# Fitting a nanobody to a Crp/Fnr family regulator

How does a binder cover a greasy surface while satisfying the charged and polar groups scattered across it? Our target, a Crp/Fnr family transcriptional regulator from Flavobacteriales, poses that problem across strands, loops and helices. The binder is a nanobody, with three variable loops, CDR1 to CDR3, on a supporting framework.

Target sequence: MIIDEELLFKNGAEIQKYKAGDTVFSEGSVPKYYYQIKTGLVKINSYKDDGSEFIHSLPSDGHCFAETFLWYNVPYCINAEVLNDSEILRVRKDIFLDILNCDTVLMNKVMSYTSERMFYRYRMLTTLSVNNPAHRILKVLEFLKSHHQITEPYEFTVPFSRQQLASLTGLRVETVIRTVKKLEKQNFVRISNGKICF

Starting nanobody: EVQLVESGGGVVQPGGSLRLSCAASGSISNIVVMAWYRQAPGKQRELVALILDNGRTSSADSVKGRFTISRVNAKDTVYLQMNSLRPEDTALYYCYMISKFLYPGFAYWGQGTLVTVSS

Here is the predicted structure of the unmutated complex.
Amino acid sequence: MIIDEELLFKNGAEIQKYKAGDTVFSEGSVPKYYYQIKTGLVKINSYKDDGSEFIHSLPSDGHCFAETFLWYNVPYCINAEVLNDSEILRVRKDIFLDILNCDTVLMNKVMSYTSERMFYRYRMLTTLSVNNPAHRILKVLEFLKSHHQITEPYEFTVPFSRQQLASLTGLRVETVIRTVKKLEKQNFVRISNGKICF
Amino acid sequence: EVQLVESGGGVVQPGGSLRLSCAASGSISNIVVMAWYRQAPGKQRELVALILDNGRTSSADSVKGRFTISRVNAKDTVYLQMNSLRPEDTALYYCYMISKFLYPGFAYWGQGTLVTVSS
């Protein structure tokens, strides 16, 4: 629970009830509310030019989503769709910002939550800035492996197809296939039943 | 490349039953959501039923009590049992899965299997 629900209600929060499949907001719409999930599951996604879907996050009970858009005053570049029946609190943007401006402890809590999520995005962006395809793929694998706290060589089975890895790294799938074979020959990875082991 | 492959669609009379199945052509790790969507002619794609990795299910009000989603955990396979079918259930039914691993999630869409309910 990021912000106490009683505090939100005292400041005019409303519970919005959503059915599975309902849209909370769409890409291009203007951010007007702070959203915090009381119960449920929300998909935060975007669509690529070829129509494929990218999942940014799957926030659930007690989490907020898309709160950063309230400071920058830009249209959403993401969609929010409810995946199961949900109750979501909403507070008008101006009221939400006023609450934080008057409560430095709460402001720091929200900033800490947002900063933690930004840290992981910076690490991913740094990984994607590597020009050499082999180094870029290895950096992504290292990032994923370290999150699983696996240290032994070849014990981490990479949970991505070549096409997923291409999407994640910004490389063409042909480049990923060729590069993974090269990395295997160099003993950086092993291939077992088509799966990359690192 | 991993593909979702649907089967079990077809033509059925009102009141009939069909069982849709969907399997991945390869391995997908960390599937957290499996679902069925449908799209009728001239309508938007809508969520029909969903099952989470913890076994919780949900379904659209229009199909509650008639459709049941289930999965086989040892295989990346999801089923939709459709009973008491109505003409308004006529649609292209899509299999859908979300794989999530820390921070990016990947969505998989099947090609769709047609269900036609007509007398």
């Amino acid at each position: 629970m990021i912000i106490d629900e009683e505090l939100l209600f005292k400041n005019g929060a409303e519970i919005q009830k959503y059915k599975a499949g309902d849209t909370v907001f769409s890409e291009g719409s203007v951010p007007k509310y702070y959203y915090q999930i009381k119960t449920g599951l929300v998909k935060i996604n975007s669509y690529k030019d070829d129509g494929s879907e990218f999942i940014h996050s799957l926030p659930s009970d007690g989490h907020c989503f898309a709160e950063t858009f309230l400071w920058y005053n830009v249209p959403y570049c993401i969609n929010a769709e409810v995946l199961n029946d949900s109750e979501i609190l909403r507070v008008r943007k101006d009221i939400f910002l006023d609450i934080l401006n008057c409560d430095t402890v709460l402001m720091n809590k929200v900033m800490s939550y947002t900063s933690e999520r930004m840290f992981y995005r910076y690490r991913m962006l740094t990984t994607l800035s590597v020009n050499n395809p082999a180094h870029r793929i290895l950096k992504v694998l290292e990032f994923l492996k370290s999150h699983h706290q696996i240290t032994e060589p070849y014990e981490f089975t990479v949970p991505f197809s070549r096409q997923q890895l291409a999407s994640l790294t910004g490389l063409r799938v042909e480049t990923v296939i060729r590069t993974v074979k090269k990395l295997e020959k160099q003993n950086f990875v092993r291939i077992s039943n088509g799966k990359i082991c690192f | 490349e991993v593909q979702l492959v649907e089967s079990g669609g077809g033509v059925v009379q009102p009141g009939g039953s069909l069982r849709l199945s969907c399997a991945a052509s390869g391995s997908i790790s960390n599937i957290v959501v499996m679902a069925w969507y449908r799209q009728a002619p001239g309508k938007q794609r809508e969520l029909v039923a969903l099952i989470l990795d913890n076994g919780r299910t949900s379904s659209a009000d229009s199909v509650k009590g008639r459709f049941t989603i289930s999965r086989v955990n040892a295989k990346d396979t999801v089923y939709l049992q459709m009973n008491s079918l109505r003409p308004e259930d006529t649609a292209l039914y899509y299999c859908y899965m979300i794989s999530k691993f820390l921070y990016p999630g990947f969505a998989y869409w099947g090609q769709g299997t047609l269900v036609t309910v007509s007398s």

Numbering runs sequentially along each chain, not by an antibody scheme. All structures and outcomes here are computed predictions, plausible but untested by experiment. Each mutant is built from and compared with the current lead, initially the starting nanobody. Mutations are always in the binder.

## 1. S29N, K100S and Y108V

Q: Binder S29 in CDR1 rests on target P159. In CDR3, K100 lies against target L58 and Y108 hydrogen-bonds to target Q164. Do S29N, K100S and Y108V push predicted affinity up or down?

A: Down, with no reliable placement on the target. Shortening K100 and removing the tyrosine hydroxyl may both cost contacts, but the three effects cannot be separated.

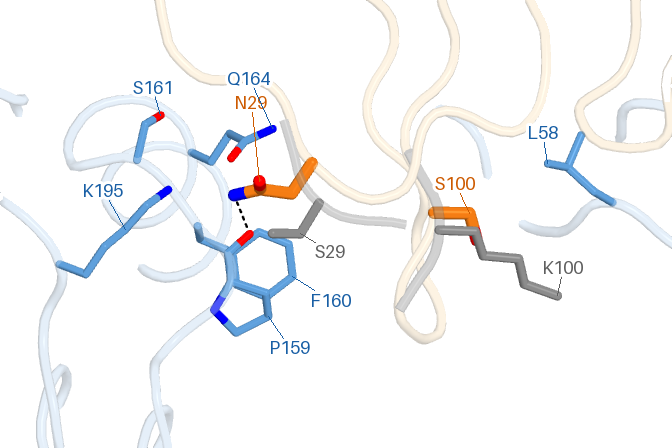
S29N and K100S near target L58, P159 and Q164, with old side chains gray, new ones orange and target residues blue. Each close-up shows one of several predicted models, with close polar atoms joined by dashes; the text counts only contacts that most of the models share.

## 2. F101H

Q: Binder F101 in CDR3 sits against target L144 and F160. Would F101H make a better or a worse binder in the model?

A: Neither; it stays comparable, and the lead is unchanged. Histidine keeps F160 and trades L144 for P159, suggesting that this spot tolerates some polarity.

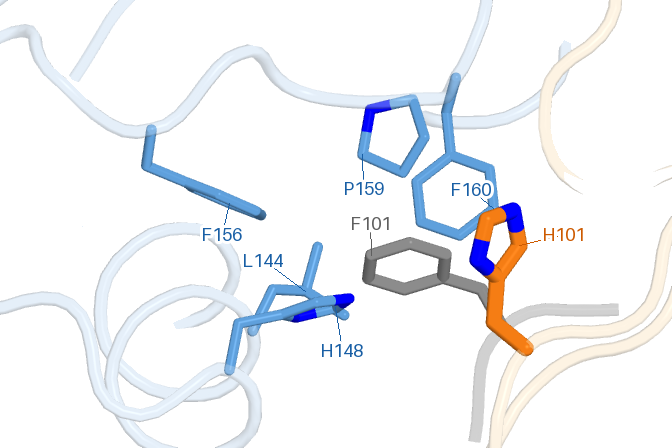
F101H beside target L144, P159 and F160.

## 3. F101W, Y103F and A107T

Q: In CDR3, F101 touches target L144 and F160, Y103 meets target R117 and R121, and A107 meets target E53 and I55. Are F101W, Y103F and A107T together predicted to be beneficial, detrimental or neutral?

A: Detrimental. The model cannot settle on a complex. Extra bulk at 101 or 107 may crowd the interface, though no single mutation can be blamed.

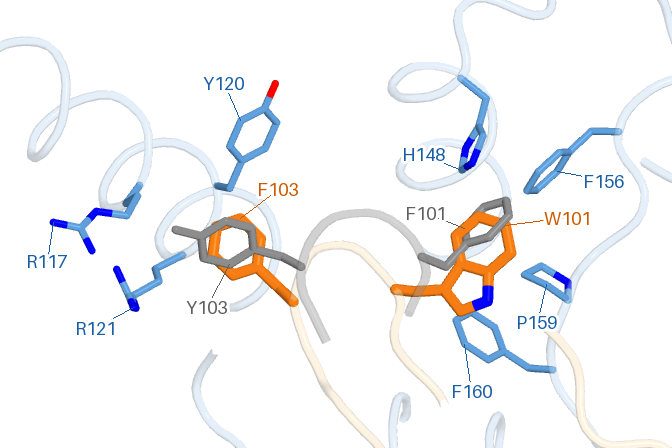
Y103F and F101W near target R117, R121, P159 and F160.

## 4. V32F

Q: Binder V32 in CDR1 only grazes target L58. In your opinion, does V32F raise or lower predicted affinity?

A: It lowers it, leaving no dependable binding geometry. The larger ring may not fit the interface as this lead arranges it.

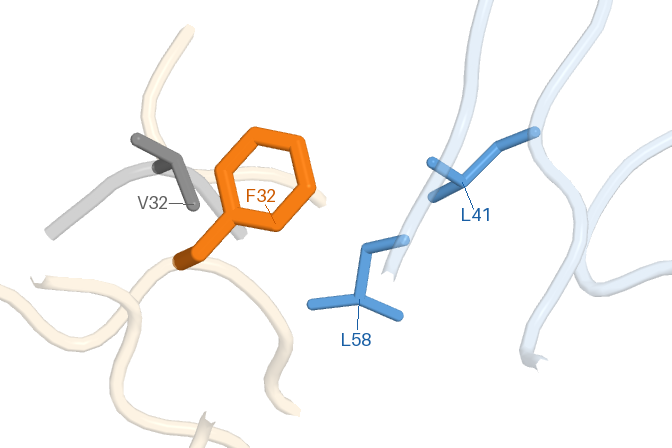
V32F beside target L41 and L58.

## 5. Y103K

Q: Binder Y103 lies against target R117 and R121. Could you assess whether Y103K gives a better or a worse predicted binder?

A: Neither, so the lead stands. Lysine leans on target Y120 instead, while binder D61 loses its salt bridge to target K19. An aromatic ring seems unnecessary at 103.

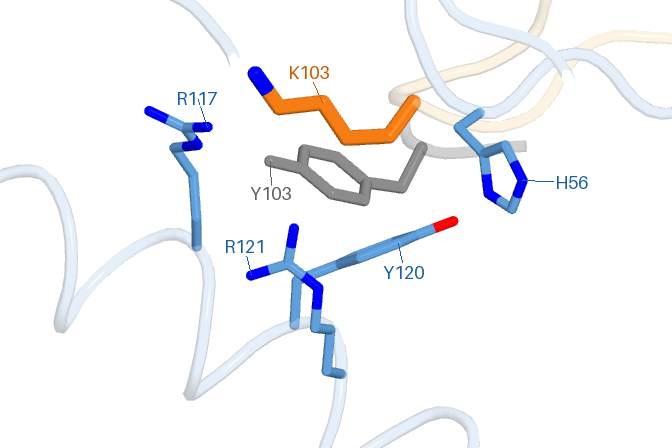
Y103K among target R117, Y120 and R121.

## 6. L102H, Y103S and G105W

Q: In CDR3, L102 touches target F143 and H147, Y103 touches the two arginines, and G105 makes a backbone-to-backbone hydrogen bond with target I55. Which label fits the prediction for L102H, Y103S and G105W: beneficial, detrimental or neutral?

A: Detrimental, with no trustworthy complex. Tryptophan may be too large where glycine lies so close to a target strand, but the other mutations could contribute.

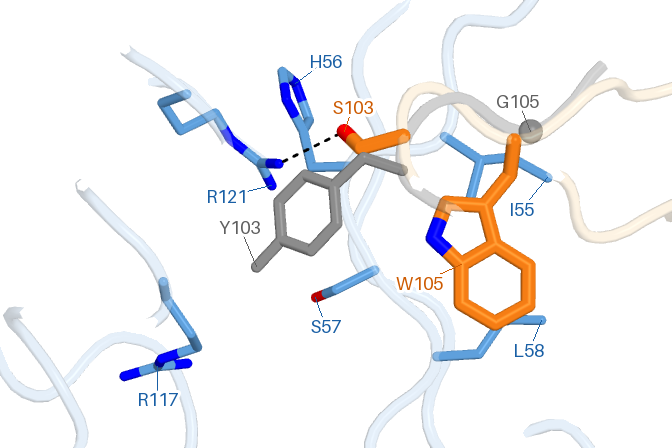
Y103S and G105W near target I55, L58, R117 and R121.

## 7. I98W

Q: Binder I98 in CDR3 nestles against target I55 and L58. Does I98W move predicted affinity up or down?

A: Down. The model finds no convincing fit. Isoleucine suits these aliphatic neighbors, and a rigid double ring probably exceeds the available space.

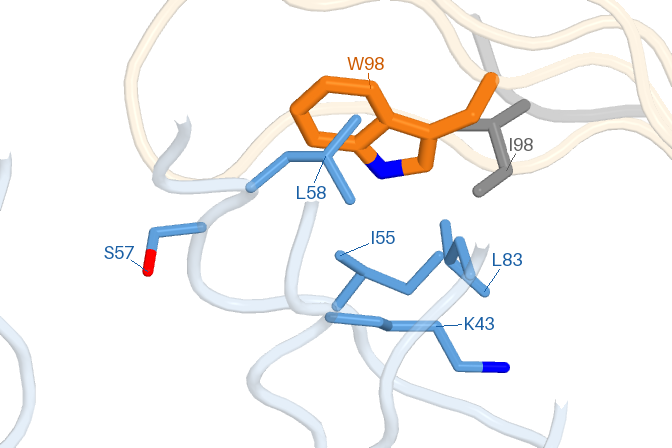
I98W near target I55, L58 and L83.

## 8. A107F

Q: Binder A107 presents its methyl group to target E53 and I55. Should we expect a better or a worse binder from A107F?

A: A worse one, whose position on the target is uncertain. A phenyl ring may push CDR3 off this strand, where binder Y96 and W109 both hydrogen-bond to target E53.

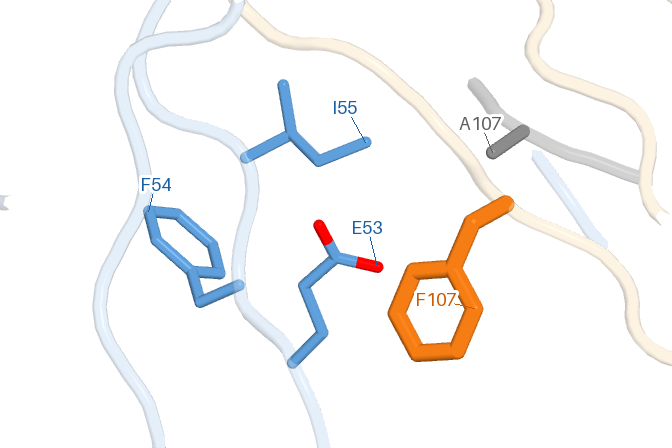
A107F beside target E53, F54 and I55.

## 9. P104F

Q: Binder P104 in CDR3 rests against target F54. Choose one label for the predicted effect of P104F: beneficial, detrimental or neutral.

A: Beneficial, and this mutant becomes the current lead. Phenylalanine reaches target M124 and L168, hydrophobic helix residues whose burial probably explains the gain.

It comes despite losing the backbone bond from binder G105 to target I55 and the salt bridge from binder K64 to target D85. Binder L52 also shifts from target L41 to N84.

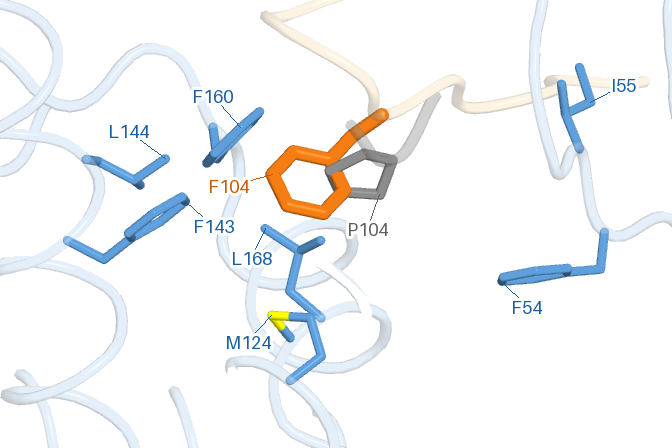
P104F among target F54, M124, F143 and L168.

## 10. V32F, V33Y and Y103K

Q: In CDR1, V32 skims target L58, and V33 skims target L41 and L83. Binder Y103 now hydrogen-bonds to target E116 and touches R117 and Y120. Do V32F, V33Y and Y103K push predicted affinity up or down?

A: Up, and all three enter the lead. F32 covers target L41 and L58, Y33 lies on L83 and hydrogen-bonds to its backbone, and K103 keeps Y120. Binder I98 gains target L83 and F104 gains L144, while CDR2 residues L50 and L52 lose their hold on L83 and N84.

Fuller CDR1 packing is a plausible cause, though the credit cannot be divided. V32F alone was predicted to hurt the starting design, so its effect seems to depend on context.

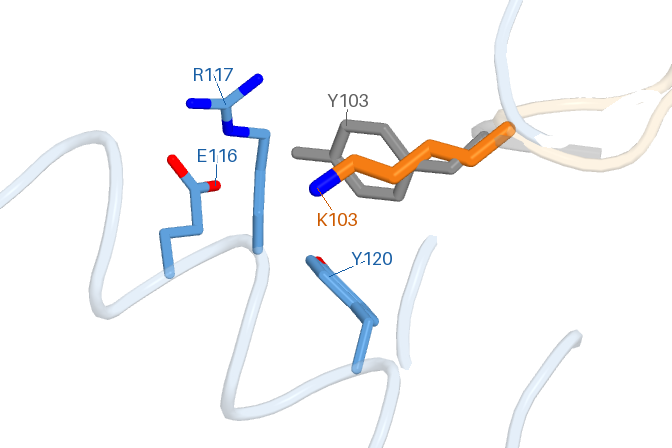
Y103K beside target E116, R117 and Y120.

## 11. L102M

Q: Binder L102 now leans on target H147. Does L102M turn this into a better or a worse predicted binder?

A: Neither, and the lead keeps leucine. Methionine touches target F143 as well as H147, and binder V2 gains a backbone hydrogen bond to target Q163. These similarly sized hydrophobic residues seem interchangeable here.

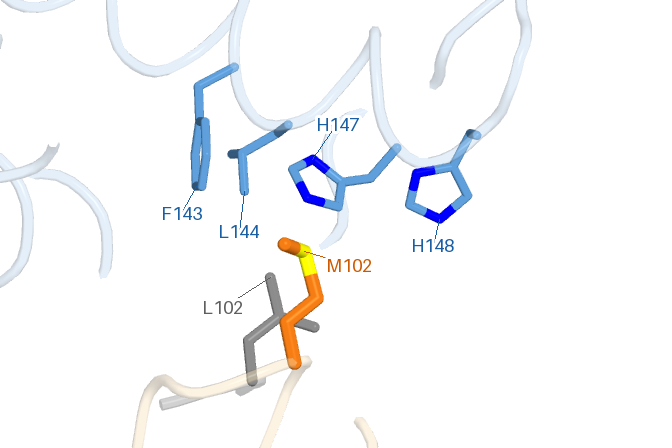
L102M near target F143 and H147.

## 12. Y33M

Q: Binder Y33 contacts target L83 and hydrogen-bonds to its backbone. Would you expect Y33M to be beneficial, detrimental or neutral?

A: Detrimental in the model. Methionine still touches L83 but loses the hydrogen bond. Binder I98 also loses target L83, and F104 loses L144. Tyrosine's ring and hydroxyl probably help position the wider interface.

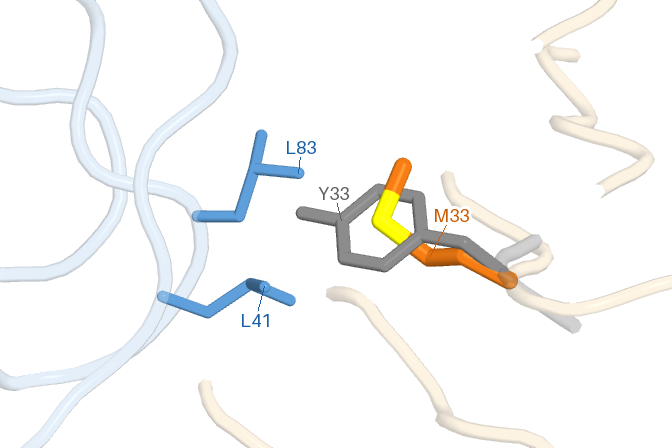
Y33M beside target L41 and L83.

## 13. S29R, S99G and G105P

Q: Binder S29 brushes target P159, Q164 and K195. In CDR3, S99 brushes target Q164, and G105 brushes I55 and L58. Do S29R, S99G and G105P send predicted affinity up or down?

A: Down. P105 sits against target I55 and L58, but R29 hardly reaches Q164 and G99 makes no lasting contact. Binder K100, F101 and F104 lose target L58, H148 and L144, respectively. Changing backbone flexibility at two positions may distort CDR3.

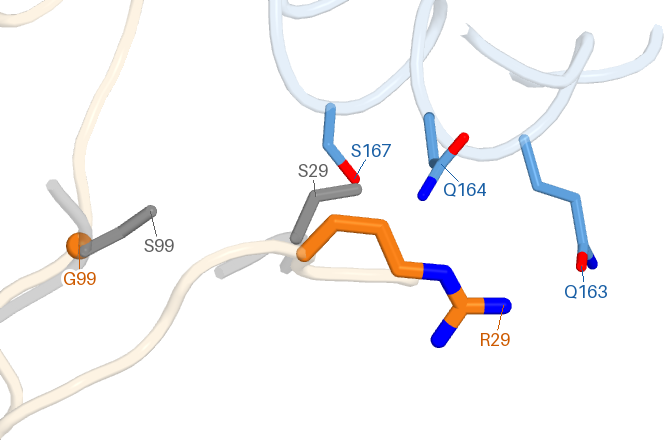
S29R and S99G near target Q163, Q164 and S167, with the old binder overlaid on the new pose.

## 14. G105A

Q: Binder G105 makes only glancing contact with target I55 and L58. Is the G105A mutant a better or a worse binder by prediction?

A: A better binder, and it becomes the lead. Alanine fits against both residues. Binder V2 gains a backbone hydrogen bond to target Q163, while I98 loses L83. A methyl group probably fills a small gap without tryptophan's bulk or proline's backbone constraint.

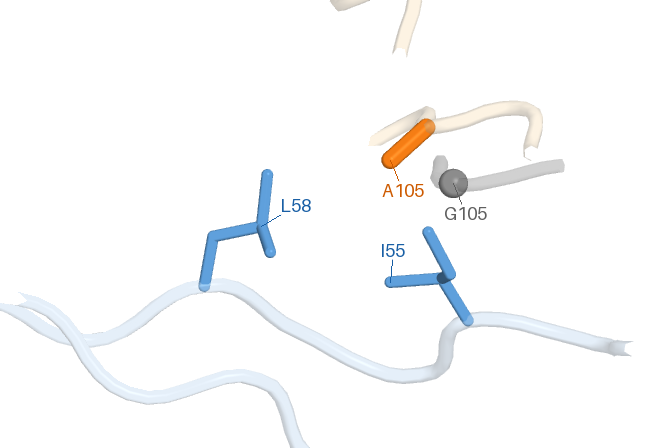
G105A beside target I55 and L58.

## 15. Y96W, I98L and K103V

Q: In CDR3, Y96 hydrogen-bonds to target K43 and E53, I98 touches target I55 and L58, and K103 touches target Y120. Which predicted effect would you assign to Y96W, I98L and K103V: beneficial, detrimental or neutral?

A: Strongly detrimental, with no credible complex. Losing the tyrosine hydroxyl, which can both donate and accept hydrogen bonds, is a likely cause, but its effect is not isolated.

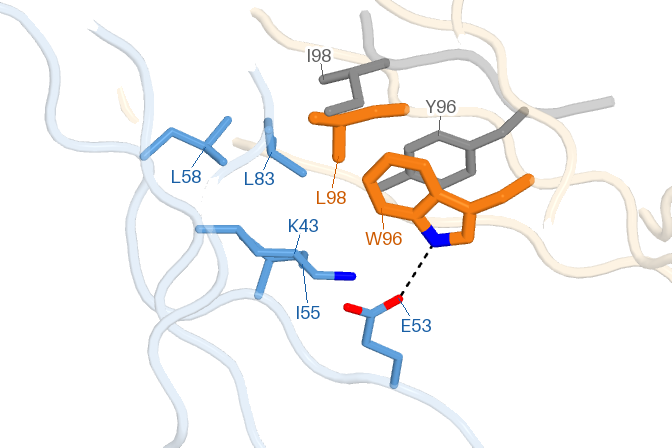
Y96W and I98L near target K43, E53, I55 and L58.

## 16. L52I, F101V and K103E

Q: Binder L52 in CDR2 grazes target L41 and N84. F101 touches target L144, H148, P159 and F160, and K103 touches target Y120. Do L52I, F101V and K103E push predicted affinity up or down?

A: Neither direction, it seems, so the lead stays. I52 meets target N84, V101 keeps P159 and F160, and E103 hydrogen-bonds to Y120 and H148. Binder L102 moves from target H147 to H148, P159 and F160, while K100 loses L58. Gains and losses may cancel.

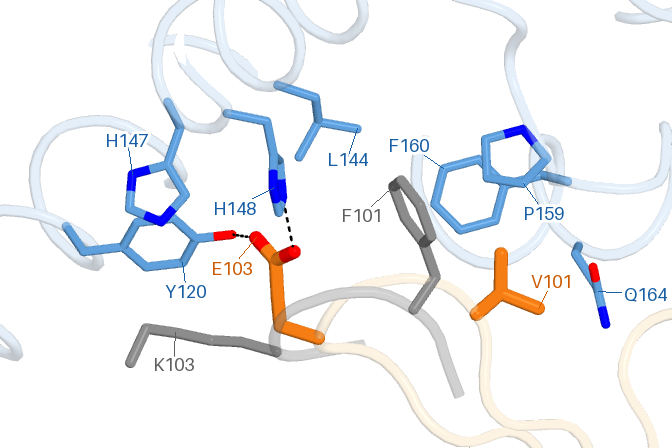
F101V and K103E near target Y120, H148, P159 and F160.

## What this target wants

The best design comes from mutant 14 and carries V32F, V33Y, Y103K, P104F and G105A. It is predicted to bind far better than the start, with a confidently modelled interface.

Final nanobody: EVQLVESGGGVVQPGGSLRLSCAASGSISNIFYMAWYRQAPGKQRELVALILDNGRTSSADSVKGRFTISRVNAKDTVYLQMNSLRPEDTALYYCYMISKFLKFAFAYWGQGTLVTVSS

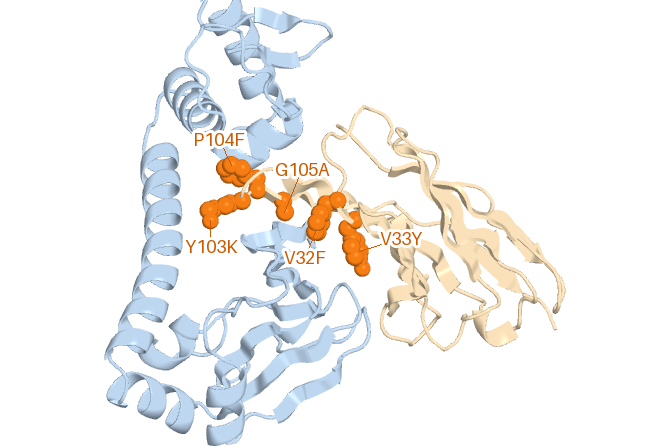
The whole final complex, with the target pale blue, the binder pale orange and side chains that differ from the start as orange spheres.

The predictions favor aromatic bulk toward the target's helices, where binder F104 meets Y120, M124, F143 and L168, alongside binder F106 on F160 and L168. Near target I55 they favor compact nonpolar side chains: isoleucine at binder position 98 and alanine at 105 and 107. In CDR1 they favor tyrosine at 33 for target L83, accompanied by F32 over L41 and L58.

The modelled interface also retains polar partners: binder Y96 for target K43 and E53, W109 for E53, Y108 for Q164, Y37 for E81 and D61 for K19. Most were never changed alone, so their individual worth is uncertain. Binder positions 101 to 103 appear more forgiving.

The predictions argue against large rings at 98 or 107, giving up the tyrosine at 33, and assuming that F32 helps without the mutations that accompany it.